User: The target is inorganic pyrophosphatase from the Terrabacteria group.

Target sequence: MTCIVEIPKGSRNKYEYDPEIGAIKLDRFISASVVYPTDYGYVPETLAPDGDPLDVLVCVSEPTFPGCFVVAKAVGLFKMSDEKGSDDHVVCVPCEDPGWNSLEDVDDLPAQLRAEIGHFFTVYKDLDPDRHSEVEGWAGRDAAREAIQKARQAYRDDKSD

Starting binder: QSKQSKRSKRRRIRILLMNRVYLRMWIRRYREEGGEMSEEERRRLARKIALAVRSIEYLMSLQ

All structures and binding changes here are computed predictions, not measurements.

Trial 1 makes I15V/L51F, one replacement in each of the binder's two helices. What happens?

Model: The starting binder has no reliable placement on the target, so I15 and L51 have no assignable partners. The pair is predicted to be damaging. It trims a methyl group at 15 and adds an aromatic ring at 51, and the placement stays uncertain. The start remains the running best.

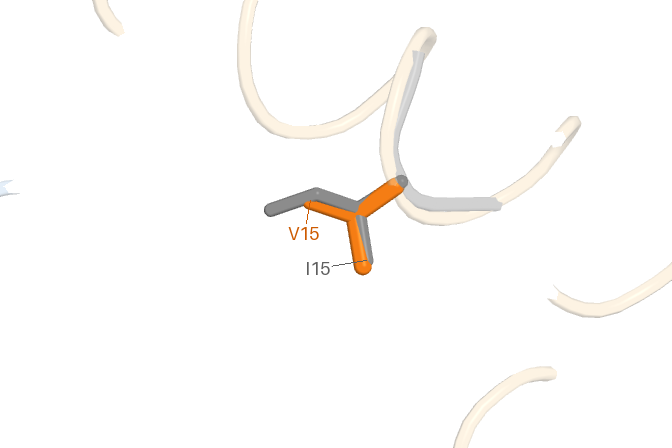
I15V, with the old binder laid onto the new pose, has the old side chain in gray and the new in orange, while target residues, blue in close-ups, are too distant to draw. Only one of the repeated predictions is pictured each time, with dashes for its possible hydrogen bonds; the description keeps to bonds found in a majority of the models.

User: Trial 2 puts two glycines in the first helix with M18G/Y22G. How does that fare?

Model: The predicted effect is negative. Glycine removes both large side chains and tends to loosen a helix, which may be the cost, though there are no dependable contacts to check.

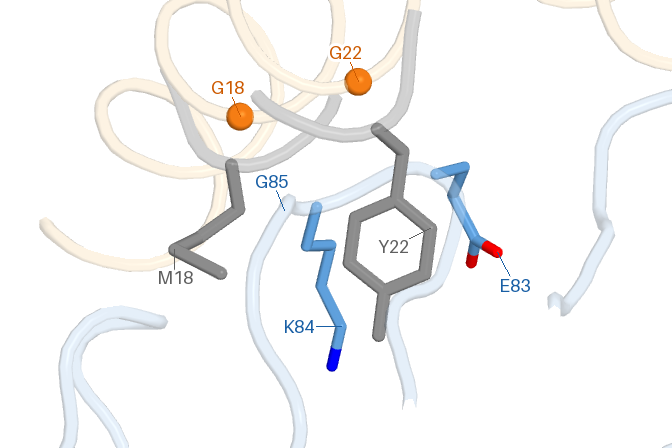
M18G/Y22G is overlaid on the new pose, beside target E83, K84 and G85.

User: Trial 3 is S2N/S55Q, in the binder's opening loop and second helix. What do these amides do?

Model: They are computed to be unfavorable. Both positions stay polar and gain reach, but no definite binding mode emerges to explain the result.

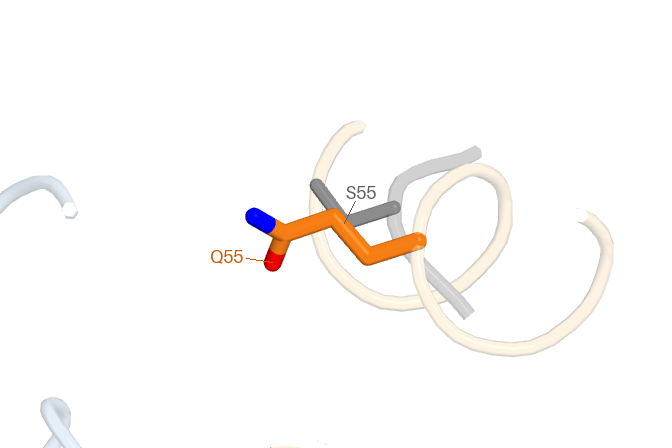
S55Q is overlaid on the new pose, with no target residue near enough to draw.

User: Trial 4 shortens a side chain in each helix through R7S/Y58T. What is the prediction?

Model: It is predicted to weaken binding relative to the start. Small hydroxyl side chains replace a positive charge and an aromatic ring, perhaps leaving less to engage the target, but the placement is unresolved.

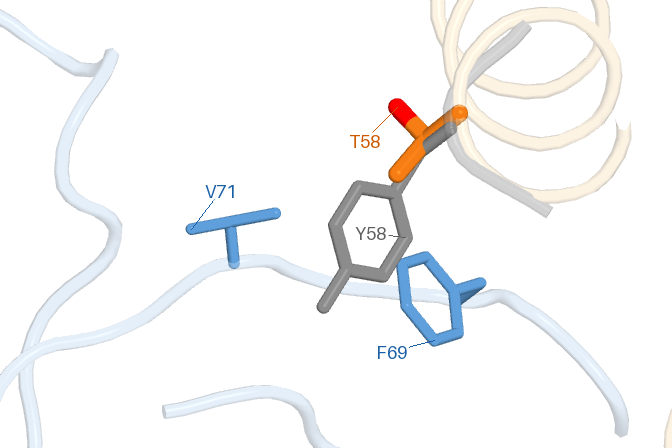
Y58T appears in an overlay with target F69 and V71.

User: What about trial 5, M18L/L59K, again spanning both helices?

Model: It is predicted to destabilize the complex. Position 18 stays hydrophobic while 59 becomes charged. Without a trustworthy pose, neither can be singled out.

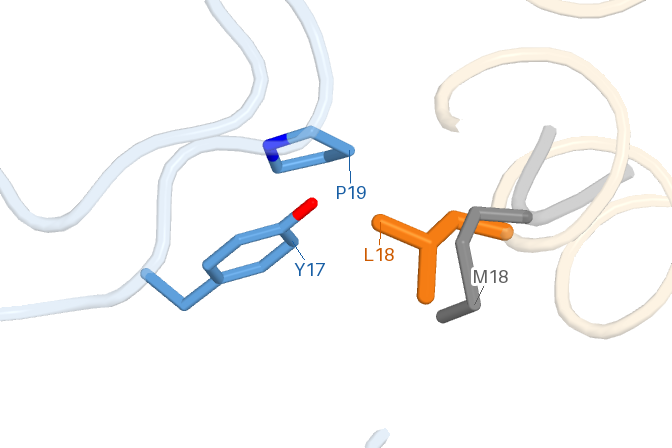
M18L is overlaid near target Y17 and P19.

User: Trial 6 recombines two first-helix replacements as I15V/Y22G. How do they do together?

Model: The combination is computed to be unfavorable and has no settled pose. Valine and glycine are both smaller and poorer helix formers than the residues they replace, which could contribute.

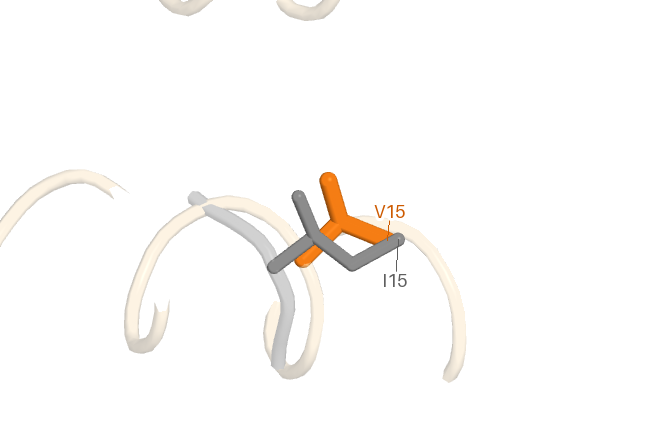
I15V is seen in an overlay, with no target residue within drawing distance.

User: Trial 7 is M18L/Y58R. What follows?

Model: The predicted effect is negative. The second helix trades an aromatic ring for another positive charge in an already arginine-rich binder, but the geometry is too uncertain to supply a cause.

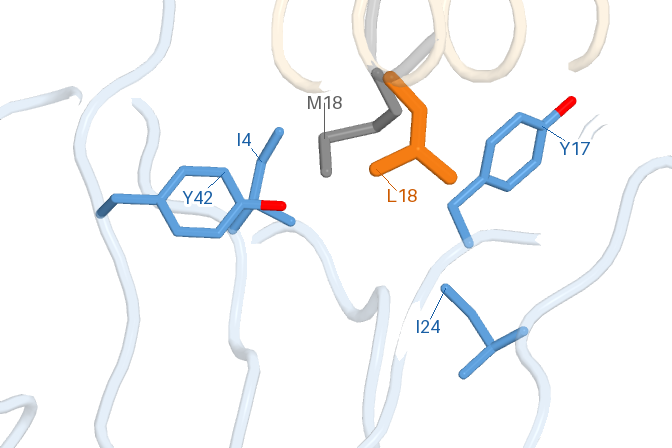
M18L is overlaid among target I4, Y17, I24 and Y42.

User: Trial 8 alters the middle of the first helix with R14N/N19Y. How does it compare?

Model: It is predicted to be damaging against the start. Removing a charge and adding a ring leaves the binder without a clear site, so contacts offer no explanation.

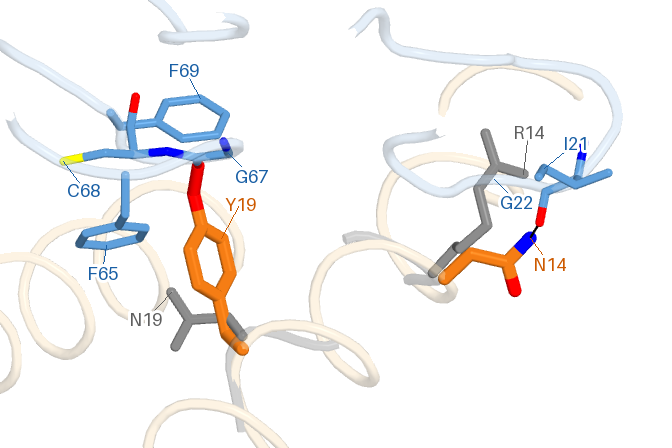
R14N/N19Y is overlaid with target I21, G22, F65, G67, C68 and F69.

User: Trial 9 changes the opening loop and both helices with S2T/M18S/L59A. What is the result?

Model: It is predicted to weaken binding, and the start is still the running best. Shrinking two hydrophobic side chains may remove useful packing surface, although the pose is again unreliable.

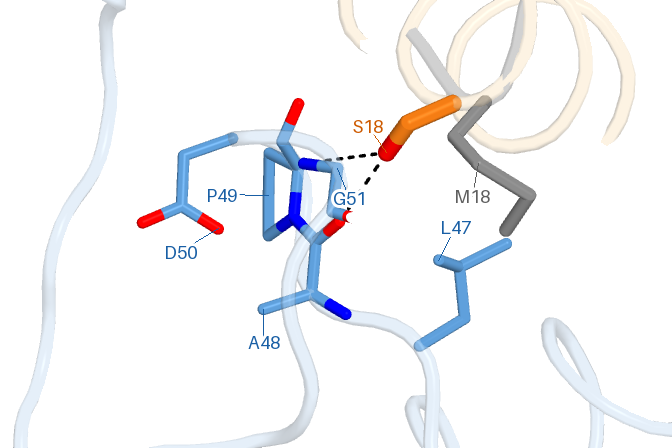
M18S is overlaid beside the target stretch from L47 to G51.

User: Trial 10 makes S8D/I15L in the first helix, where neither old residue has known partners. What happens?

Model: This is predicted to be highly advantageous, and the binder now takes a defined position. Its L15 nestles against target E6, Y42, P66 and G67, while D8 only grazes target P53 and Y155. Leucine branches farther from the backbone than isoleucine, so it may both fit this patch and support the helix better. Aspartate may temper the helix's dense positive charge. Their contributions are not separated, and both enter the new running best.

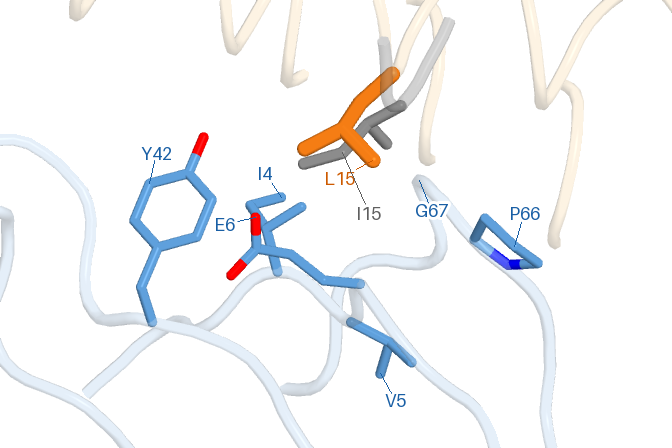
I15L is shown with target I4, V5, E6, Y42, P66 and G67.

User: Trial 11 is R12K/L51A. What do the old residues touch, and how does it go?

Model: Binder R12 just brushes target Y42, whereas L51, in the second helix, rests on target F65, C68 and F69. The pair is predicted to destabilize the complex severely. K12 has no lasting contact, and A51 reaches only F65. Binder S55 also loses its packing on F69, although binder N19 picks up F65. Alanine is probably too small to cover this hydrophobic patch, but a cost from R12K cannot be excluded.

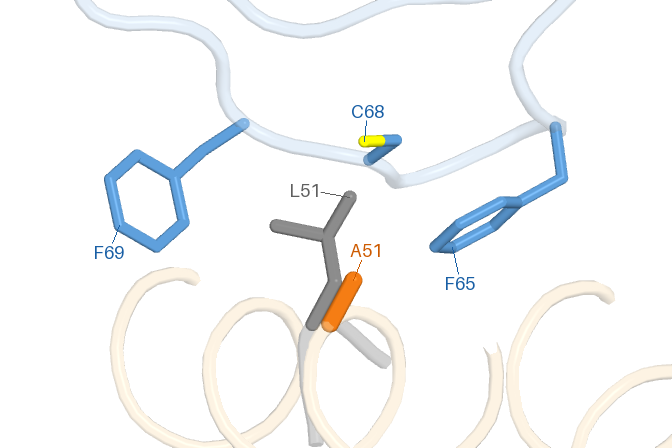
L51A faces target F65, C68 and F69.

User: And trial 12, N19Q/L51V?

Model: Binder N19 hydrogen-bonds to the backbone of target G67, and L51 covers that same hydrophobic patch. The replacements are computed to be strongly unfavorable, and the defined pose disappears. Glutamine may be too long for the space by G67, or valine too short for the patch. Both trials that shrink L51 suggest its bulk matters, though neither changes it alone.

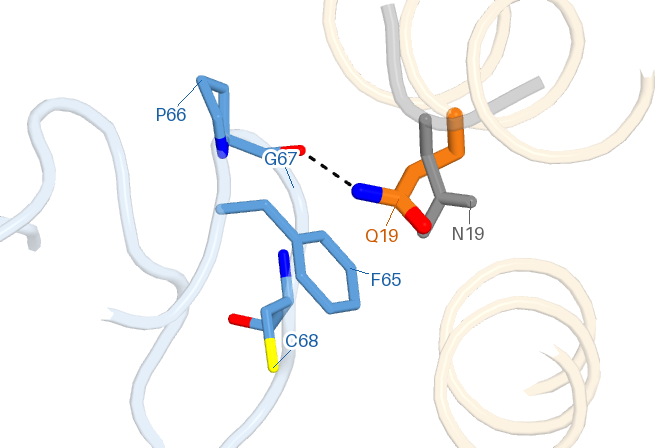
N19Q is shown beside target F65, P66, G67 and C68.

User: Trial 13 changes both ends of the binder with Q4A/L62F. What comes of it?

Model: Q4, early in the first helix, lies against target L47, and L62, in the closing loop, against target P44. The pair is predicted to strengthen binding. A4 keeps L47, adds target Y155 and D158, and hydrogen-bonds to D158 through its backbone. F62 spans target P44 and E45. Binder S2 also meets target K159, and binder D8 bonds to the E45 backbone. Plausibly, the small alanine lets the target's tail approach while the ring offers a broader packing face. Both join the running best.

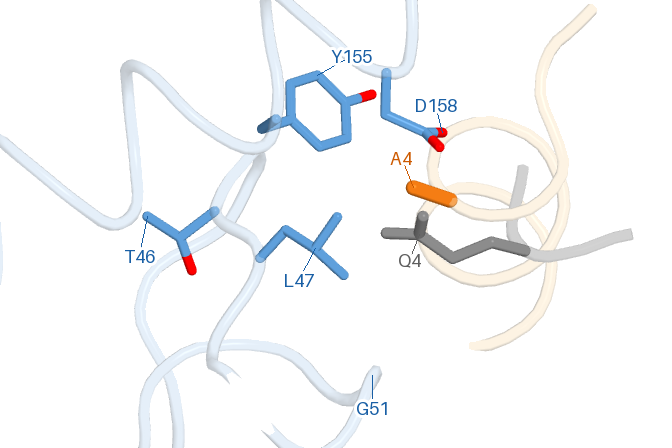
Q4A sits among target T46, L47, G51, Y155 and D158.

User: Trial 14 replaces two first-helix arginines, R12L/R14K. What is the effect?

Model: Binder R12 skims target I4 and Y42. Binder R14 packs and forms a salt bridge with target E16, close to the like charge of target K14. The predicted effect is negative. L12 finds no steady partner, and the new lysine bridges to target E6 instead, while touching target E16 and I24. Binder N19 gains target F65, but binder S2 and A4 lose contacts with the target's tail at D158 and K159. Those losses or the shifted salt bridge may account for the decline.

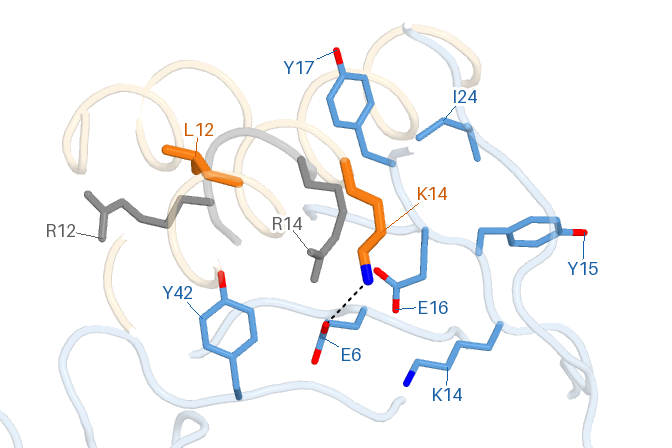
R12L/R14K is drawn with target E6, K14, Y15, E16, Y17, I24 and Y42.

User: Trial 15 makes a conservative replacement in each helix, L17I/K48R. How does it fare?

Model: Binder L17 leans on target Y17, and K48 on target F65. The pair is predicted to be damaging, so the running best stands. Both contacts survive, and R48 adds a hydrogen bond to the backbone of target P63, so the contacts do not explain the result. Isoleucine's lower helix preference is one possibility.

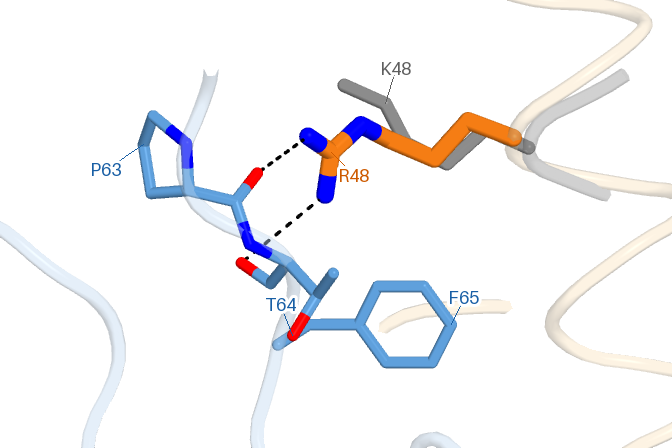
K48R is shown with target P63, T64 and F65.

User: Trial 16 is S5Q/N19G/K48R. What does this combination do?

Model: Binder S5 has only glancing contact with target Y155, N19 bonds to the target G67 backbone, and K48 lies on target F65. The combination is computed to be favorable. Q5 now packs against Y155, G19 lightly touches target P66, and R48 bonds to the target P63 backbone. Binder K3 gains packing and a backbone-to-backbone hydrogen bond with target S160, while binder Y58 leaves target P44.

A better hold on the target's tail may outweigh the lost G67 bond. K48R makes the same P63 bond in the previous trial, so that bond alone does not ensure a gain. All three replacements are carried forward.

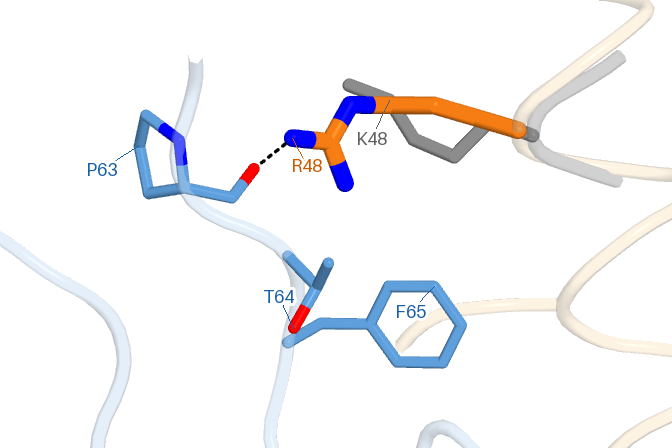
K48R appears next to target P63, T64 and F65.

User: Trial 17 makes K3E/R12K in the first helix. What happens?

Model: Binder K3 lies along target S160 and D161, with its backbone bonded to S160, and R12 grazes target Y42. The pair is predicted to weaken binding. E3 merely brushes target D158, K12 makes faint contacts with target I4, Y42, P44 and E45, and binder D8 stops packing on E45. The acidic tail probably repels glutamate, though R12K may share the cost.

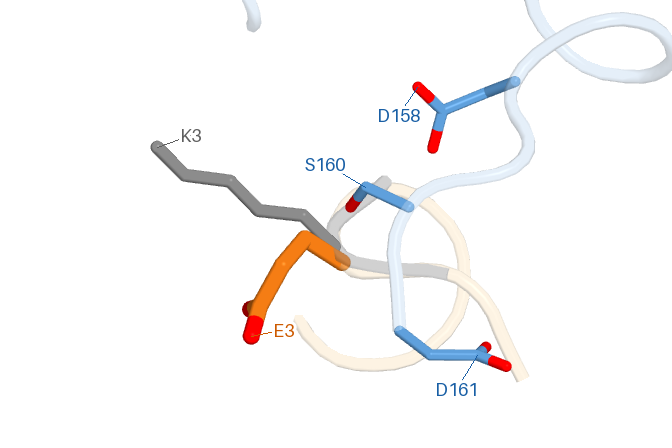
K3E is drawn with target D158, S160 and D161.

User: What about trial 18, K3N/R12Y/S55L?

Model: K3 and R12 start with those same contacts, while S55, in the second helix, sits against target C68 and hydrogen-bonds to the backbone of target F69. The predicted effect is strongly negative, and no reliable placement remains. Leucine is bulkier than serine and has no hydroxyl to offer that strand, and asparagine removes a positive charge beside the acidic tail. Either could matter, as could the ring at 12.

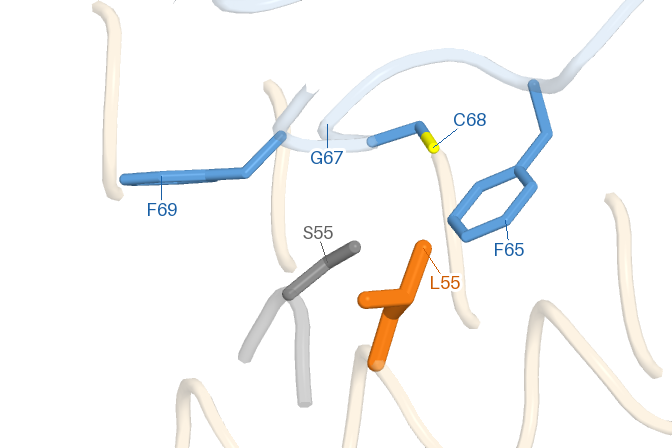
S55L is shown near target F65, G67, C68 and F69.

User: Trial 19 is R12F/L15E/F62L. How does it compare?

Model: Binder R12 scarcely reaches target Y42, L15 fits against target E6, Y42, P66 and G67, and F62 covers target P44 and E45. The set is predicted to destabilize the complex greatly. F12 has no persistent contact, and L62 keeps only P44. E15 touches target I4, Y42 and G67 and bonds to the G67 backbone, but puts its negative charge near E6. Binder R14 gains a salt bridge to E6, while binder S2 and K3 lose contacts with the target's tail. Partly burying one carboxylate beside another is a likely penalty, though it is not tested alone.

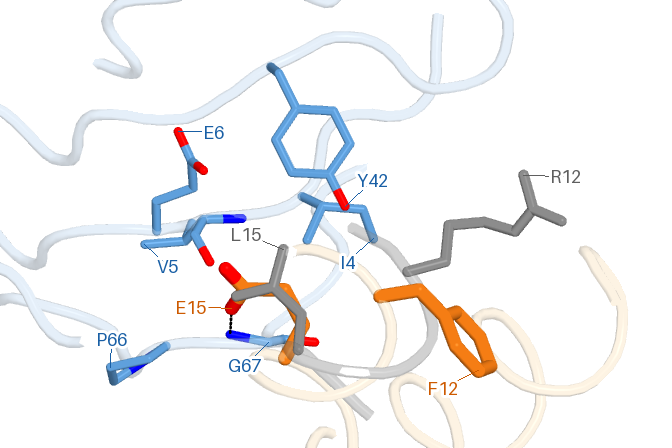
R12F/L15E is drawn with target I4, V5, E6, Y42, P66 and G67.

User: Which design is best overall?

Model: The trial 16 design, carrying Q4A/S5Q/S8D/I15L/N19G/K48R/L62F. It has a confidently modelled interface and is predicted to bind far better than the start.

Final binder: QSKAQKRDKRRRIRLLLMGRVYLRMWIRRYREEGGEMSEEERRRLARRIALAVRSIEYLMSFQ

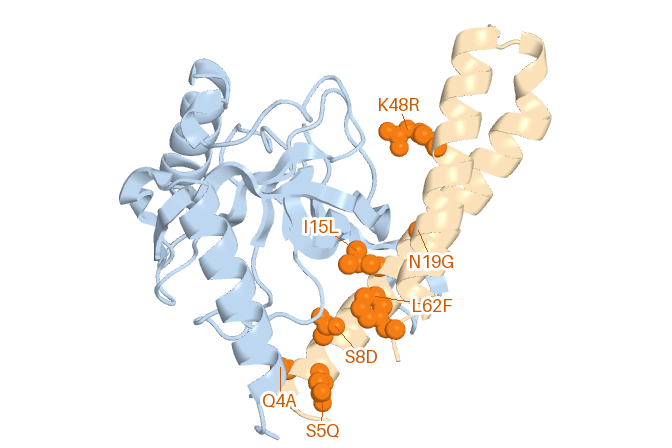
The whole final complex has the target in pale blue and the binder in pale orange, with side chains that differ from the start as orange spheres.

User: What does this target want from a binder?

Model: The predictions favor a hydrophobic center flanked by matched charges, although every trial changes several residues, so individual preferences are inferences. In the first helix, they favor leucine at 15 against target Y42, P66 and G67. Binder L17, M18 and V21 gather around target Y17, while Y22 and W26 cover target P66 and F65. In the second helix, they favor a full-sized leucine at 51 over target F65, C68 and F69, and a small hydrogen-bonding serine at 55. Binder Y58 and L59 extend the packing to target I4, and an aromatic residue at 62 covers target P44 and E45.

Around that center, the modelled interface pairs binder R7, R11 and R14 with the target acids D52, E6 and E16, while binder D8 and R48 bond to target backbone. The target's tail appears to suit a positive residue at binder position 3, a small one at 4 and glutamine at 5.

The predictions disfavor designs with acids at 3 or 15, smaller side chains at 51, or hydrophobic bulk at 55. Arginine is also the safer choice at 12: it makes little contact, yet every variant replacing it is computed to be unfavorable.